# Recognizing the surface of an OmpA-like domain

A surface that mixes nonpolar and charged side chains poses a double problem. A binder gains by shielding the nonpolar groups from water, but it must leave each nearby charge either solvated or paired. The target here, an OmpA-like domain-containing protein from Alphaproteobacteria, presents such a mixture across its helices and loops.

Target sequence: MPLAGCAGLGLTDGQAPATPAEAAGFQPGSEEEFMLNAGRRIHFAEGSAAIDPEAEAILIRQAAWLNIYPQWLAKVQGHADDPGGEAANKRLSEQRAKAVFDKLVALGVDPQRLWFKGYGIERPETDCDPQDCARLSRQVTVNLRNEFDDSAPQFKRFGR

Starting minibinder, 64 residues: MTEIEKIVEEVLKKYKKIYPSPNYKVTVEEMQLSSNRYIVIVIIYNKNGKIIKLPAPLVKLKKQ

Predicted complex (target, then binder):
């Protein structure tokens, strides 16, 4: 049985085993710690933008983590590979990104630190068994950033 | 009872007084940050199982 960090009510009053991020030598508050300790991806059922309980658990952890490390901004990137064609997939990916954005805000993350964008079918998963790639592409990625990019409503263009 | 278990009990007692059953459900979860650092996450649910509040998380250090 692996001695990973505790899930649920496994609190201890001693030194716990190293987390995966700590064991790999990643620093507290790093992007790598976020990916390994909180999680970066939220998956969706076909045709859906609904946040299921597994997704909610990840988002709770992400929100808590982001509030401990307030230096980070986050881009919420939506994806789709669903029935209905390119235009429908663009709308669905945006709905997924918005659902995650709204949930993080409801969980206490400052909306000024966040933005979202749907990518439709533009960025499919390819590191997968071919029969699974569509399913794995139905997802939102929460990506840490240290500055806004030009897709963000907060973005300011110096010298314009 | 460990120090962490005492903290969790105190937090639950506090929030269950503010958000009493059966109208609310209060849970506490942990997220380990390192071998000596934890986040204690309080989650408040309504009767329908929807999260209505996530108080500011508590960061705890295991000293020594």
């Amino acid at each position: 049985m692996p001695l990973a960090g505790c899930a649920g009510l496994g609190l201890t009053d001693g030194q716990a085993p190293a987390t995966p991020a700590e064991a790999a030598g990643f620093q507290p508050g790093s992007e790598e710690e976020f990916m390994l300790n909180a999680g970066r991806r939220i998956h969706f059922a076909e045709g859906s933008a609904a946040i299921d309980p597994e997704a909610e658990a990840i988002l709770i952890r992400q929100a808590a983590w982001l509030n401990i490390y307030p230096q980070w901004l986050a881009k919420v990137q939506g994806h789709a590979d669903d029935p209905g064609g390119e235009a429908a997939n663009k709308r669905l990916s945006e709905q997924r990104a918005k659902a995650v954005f709204d949930k993080l805000v409801a969980l206490g993350v400052d909306p000024q630190r966040l933005w979202f964008k749907g990518y439709g079918i533009e960025r499919p998963e390819t590191d997968c068994d071919p029969q699974d790639c569509a399913r794995l592409s139905r997802q939102v990625t929460v990506n840490l950033r240290n500055e806004f990019d030009d897709s963000a409503p907060q973005f300011k263009r110096f010298g314009r | 009872m460990t120090e962490i278990e005492k903290i969790v009990e105190e937090v639950l007692k506090k929030y269950k007084k503010i958000y009493p059953s059966p109208n609310y459900k209060v849970t506490v979860e942990e997220m380990q940050l390192s071998s000596n650092r934890y986040i204690v996450i309080v989650i408040i649910y309504n009767k329908n199982g929807k999260i209505i509040k996530l108080p500011a998380p508590l960061v705890k250090l295991k000293k020594q």

All structures and binding outcomes described here are computational predictions, and none comes from an assay. The starting design cannot be placed on the target with confidence. Each step makes one or more swaps in the best design so far and is judged against that design.

## The binder's loops and neighboring strands

The first step checks V28S, in the binder's first strand, with P57W, in a loop; in silico, the pair looks like a downgrade. Neither version has a reliable placement, so contacts cannot explain the result. Serine favors strands less than valine does, which may matter, but the two swaps are not separated. The starting design stays.

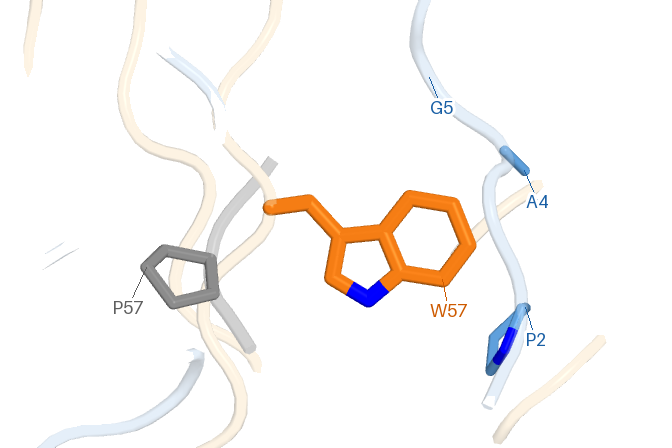
P57W near target residues P2, A4 and G5, with the old side chain in gray, the new one in orange and the target's residues in blue. Here and below, any dashes link polar atoms that lie close in one sampled model; the text follows the consensus of the predictions, so the two can differ.

Swapped into the starting design, S35W in a loop and Y45R in the second strand boost predicted binding. The binder now takes up a defined position. Its W35 lies against target E22 and P28 and makes a backbone hydrogen bond to E22, while its R45 forms a salt bridge with target E56. Tryptophan offers a broad packing surface and arginine a complementary charge, so either or both could account for the gain. Both swaps are carried forward.

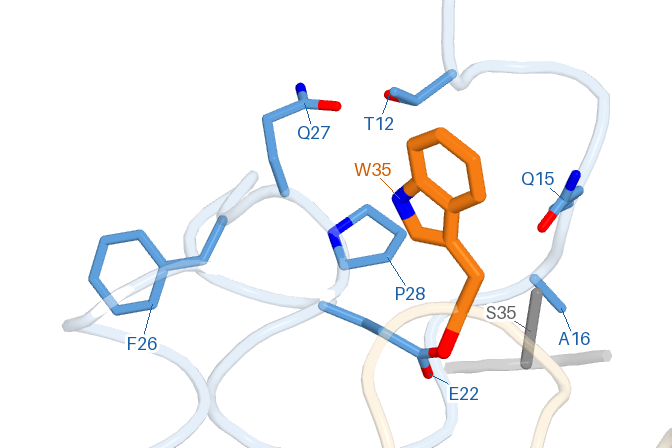
S35W with target residues including E22, F26 and P28.

## The first strand and the loop that follows it

Relative to this new best design, K25I in the first strand gives a poorer predicted binder. Binder K25 has no lasting contact with the target, yet with isoleucine there the placement becomes uncertain. The cause may be indirect, such as the loss of a charge that suits the binder's own surface.

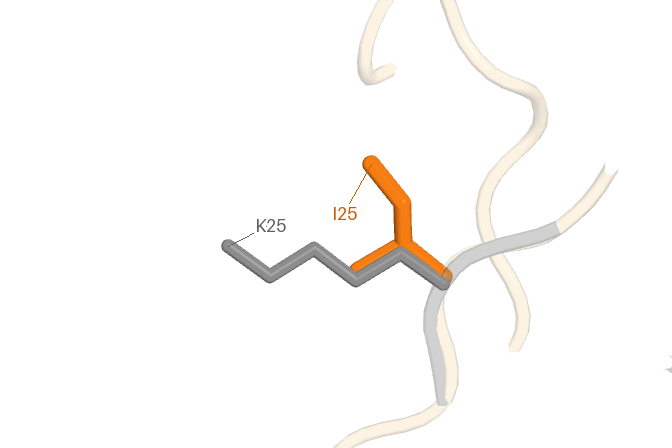
K25I, with no target residue near enough to be drawn.

With M31F, further along that strand, the modelled interface is likely worse than that of the best design so far. Binder M31 nestles among target N37, A38, R61 and W65, whereas the phenylalanine variant finds no dependable position. A flexible methionine can plausibly follow this uneven surface where a rigid ring cannot.

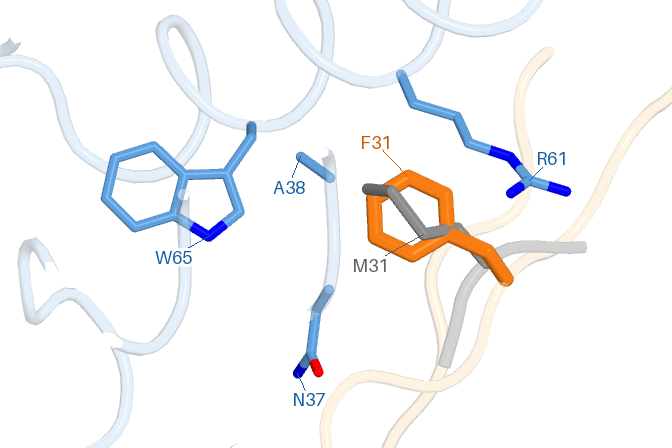
M31F among target N37, A38, R61 and W65.

In the variant carrying T2S, near the binder's amino terminus, and W35S, the predicted interaction is weakened. Position 2 makes no steady contact in either form. Binder S35 keeps the backbone hydrogen bond to target E22 but lacks the ring's packing against E22 and P28, and binder M31 loses touch with target A38. Reduced packing may contribute, although T2S could share the responsibility.

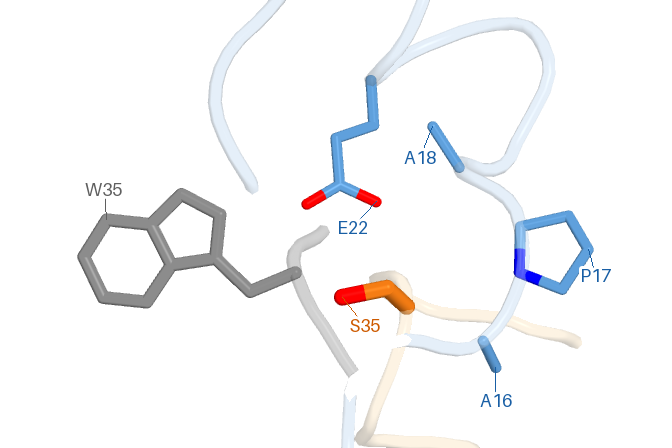
W35S beside target A16, P17, A18 and E22.

Checked together in silico, M31F and W35S look like a downgrade. Binder F31 still meets target N37, A38 and R61, but no longer W65. Binder S35 trades the tryptophan's packing for a further hydrogen bond to target E22. The binder shifts, and its Q32 hydrogen-bonds to the backbone of target P17. These polar gains apparently do not repay the lost packing.

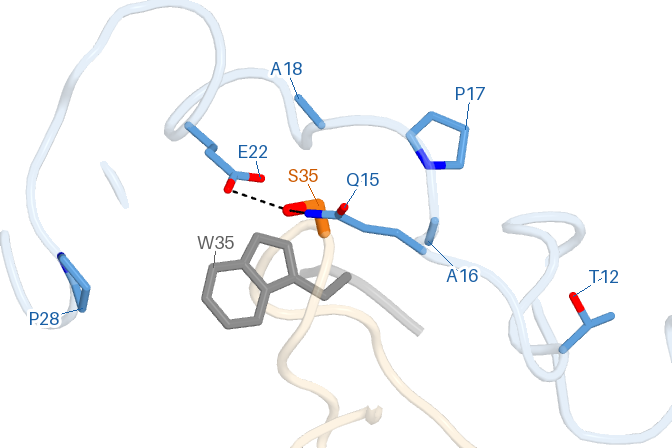
W35S with target residues including P17, E22 and P28.

Introduced into the best design so far, the first-strand swap Q32I severely impairs predicted binding. Binder Q32 rests against T19 in a target loop, and the isoleucine variant has no trustworthy placement. A long side chain with a polar tip may suit this spot better than a branched hydrocarbon.

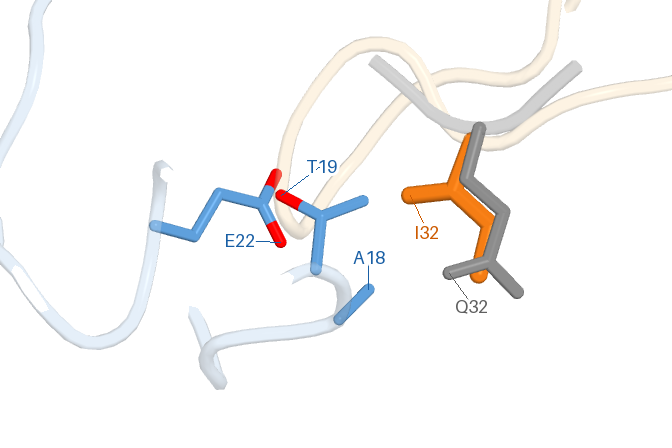
Q32I near target A18, T19 and E22.

The next step pairs N36I in the loop with I39R in the second strand, and yields a far poorer predicted binder. Binder N36 has no steady partner, but I39 packs against target I68. After the swaps, the model no longer settles on a complex. Putting a charge against a nonpolar side chain is a plausible cause, though an effect of N36I on the loop cannot be excluded.

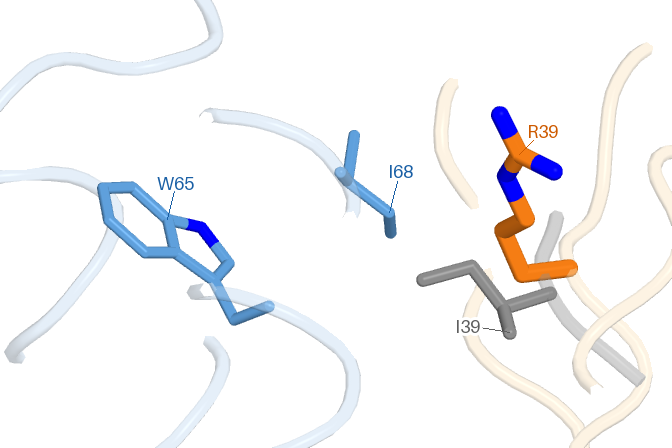
I39R beside target W65 and I68.

With E30P, in the first strand, the modelled interface is likely far better than that of the best design so far. Neither glutamate nor proline at this position holds a contact with the target, and the differences appear elsewhere. Binder L33 gains packing against target N37, and binder I39 now reaches target A64 and W65. Meanwhile binder P57 eases away from target A64 and I68, and binder V59 from I68.

Proline restricts the backbone and often disrupts strands. Here it may favor a shape that seats the sheet more closely, and removing a negative charge may also help near a site rich in glutamate. Both explanations are inferences. E30P is carried forward with S35W and Y45R.

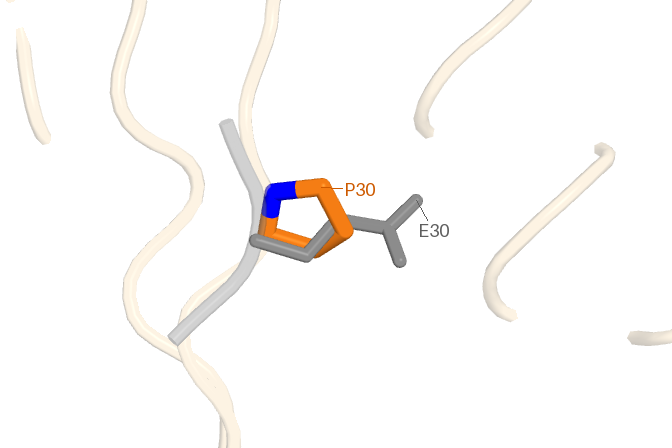
E30P, with no target residue close enough to be shown.

## The sheet and loops around the target's helices

In the variant with the loop swap A56P, the predicted interaction is greatly weakened. Binder A56 packs against target A64, a contact that proline does not keep. The neighboring P57 returns to target A64 and I68, while binder L33 leaves target E33 and N37 and binder I39 leaves target W65. This partly reverses the previous rearrangement, suggesting that contacts through the sheet are worth more than those through P57.

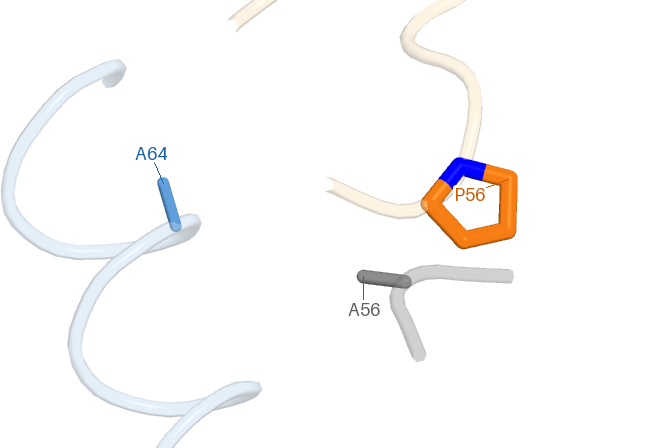
A56P next to target A64.

Checked in silico, K13E in the binder's helix together with M31F looks like a large downgrade. Binder K13 has no regular contact with the target, whereas M31 in this design lies against target R61 and W65. The variant cannot be placed reliably. This agrees with the result for M31F alone, although the charge reversal may carry its own cost.

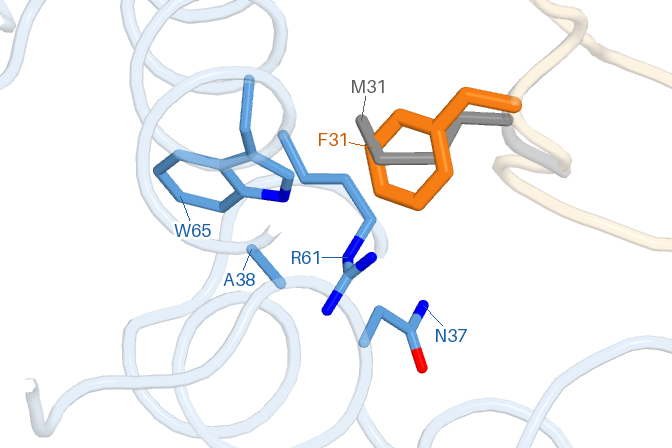
M31F with target N37, A38, R61 and W65.

Swapped in together, W35S and A56P sharply impair predicted binding. Binder S35 hydrogen-bonds to target E22 without packing against it, and position 56 again loses target A64. The binder shifts, separating its L33 from target E33 and N37 and its R37 from target P28. Since A56P is very costly alone, it may be enough to explain this outcome.

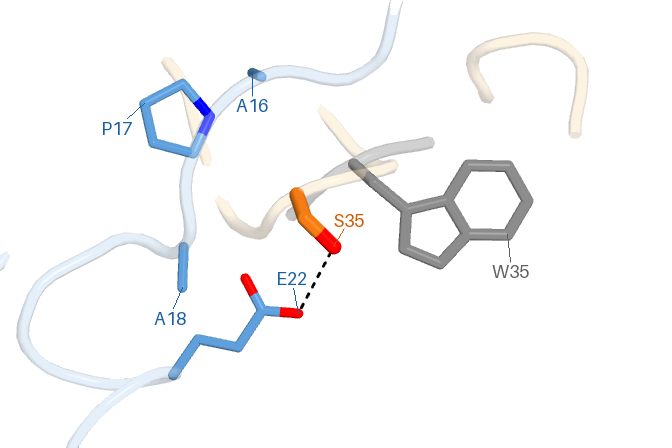
W35S near target A16, P17, A18 and E22.

Relative to the best design so far, T2S with the second-strand swap V42A makes a much poorer predicted binder. Neither position engages the target steadily, before or after. Even so, binder L33 loses target E33 and N37, and binder I39 loses target A64, while binder P57 and V59 settle onto target A64 and I68, respectively. Strand side chains alternate between faces, so V42 may support the binder's fold from behind the interface, but its role is not isolated from that of T2S.

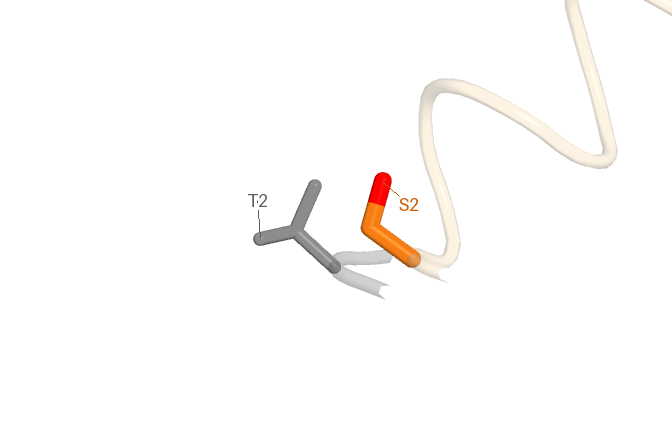
T2S, with no target residue within drawing range.

With W35S and P57M, the modelled interface is likely about equal to that of the best design so far. Position 57 only grazes target I68, whether proline or methionine. Binder S35 keeps none of the tryptophan's contacts and binder I39 loses target A64, but binder Q32 gains a backbone hydrogen bond to target N37. Tryptophan is therefore dispensable in this combination, perhaps because the new bond or the methionine compensates. The swaps are not carried forward.

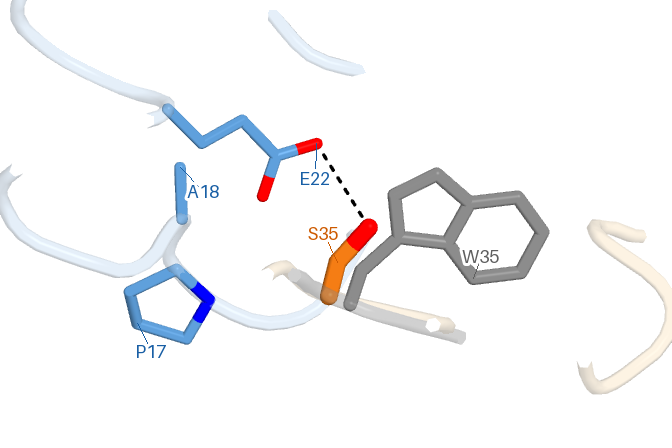
W35S beside target P17, A18 and E22.

In the variant combining T2S and M31F, the predicted interaction is much weakened. Binder T2 has no stable contact to lose, while M31 lies against target R61 and W65; with both replaced, the binder's position becomes uncertain. Phenylalanine is the likelier cause, given its effect alone, although T2S may contribute.

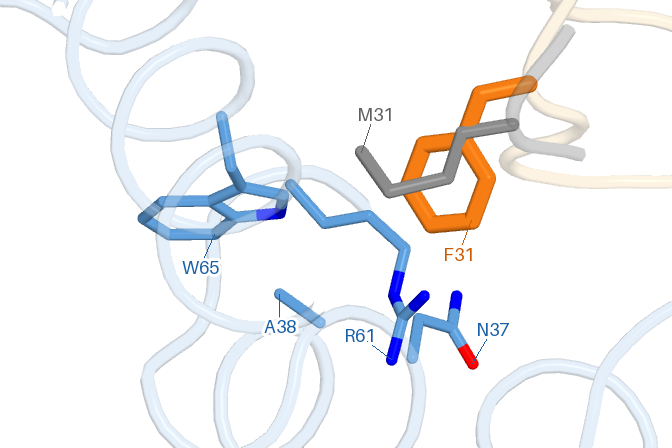
M31F near target N37, A38, R61 and W65.

## The second strand's face

Checked alone in silico, I39V looks like a major downgrade. Binder I39 spans target A64, W65 and I68, whereas valine, one carbon smaller, reaches only I68. The change spreads: binder L33 loses target N37, binder L54 loses target I60, and binder A56 loses target A64. Instead, binder L33 and V59 meet target I68, and binder P57 meets target A64. The reach of isoleucine appears to help set the position of the whole sheet.

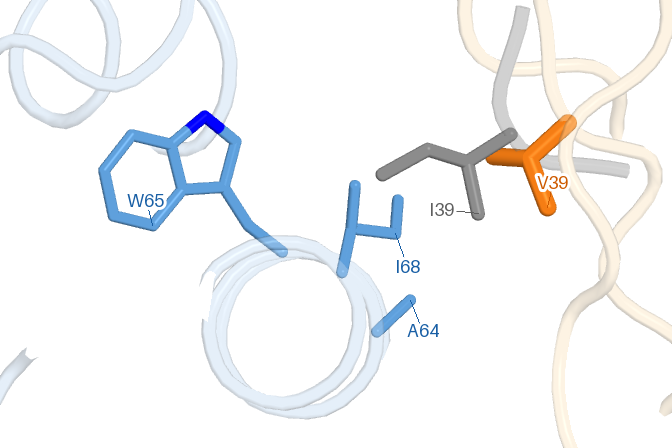
I39V against target A64, W65 and I68.

Swapped into the same strand, I41R and I43R drastically impair predicted binding. Binder I41 packs against target I60, R61 and A64, and binder I43 against target I60. With the arginines, no convincing complex emerges. They would bring bulky charged groups onto a largely nonpolar patch, close to the positive target R61, which probably explains the loss. The share due to each swap is unknown.

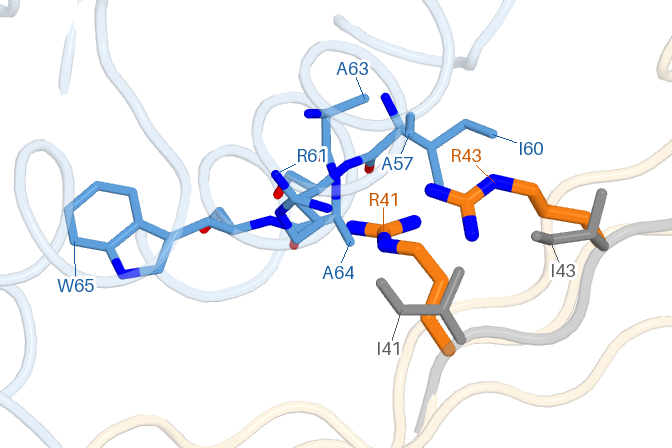
I41R and I43R with target residues including I60, R61 and A64.

## The interface as a whole

The best design overall carries E30P, S35W and Y45R. It is predicted to bind far better than the starting design, and its interface is modelled with confidence.

Final sequence: MTEIEKIVEEVLKKYKKIYPSPNYKVTVEPMQLSWNRYIVIVIIRNKNGKIIKLPAPLVKLKKQ

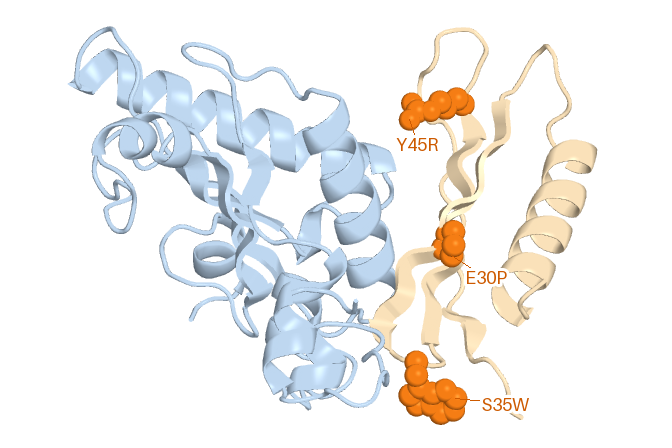
The whole final complex, with the target in pale blue, the binder in pale orange and the side chains that differ from the start as orange spheres.

The predictions favor a nonpolar sheet face laid across the target's helical I60, A64, W65 and I68. Binder I39, I41 and I43 form its center, with I51, L54, A56 and L58 alongside. Fit matters as well as hydrophobicity: isoleucine is preferred to valine at binder position 39, flexible methionine to phenylalanine at 31, and alanine to proline at 56. Proline is favored at 30, apparently through an indirect effect.

Around this center, the favored design pairs charges: binder E29 with target R61, binder R37 with target E33, and binder R45 with target E56. None of these pairs is tested alone. Binder L33 adds backbone hydrogen bonds to target T19 and N37, and binder W35 rests on target E22, though the case for tryptophan is mixed.

The predictions argue against putting arginine into the nonpolar center, shortening binder I39, or replacing binder K25 or Q32 with isoleucine. They also counsel care at positions with no target contact, where a swap can still change how the binder sits.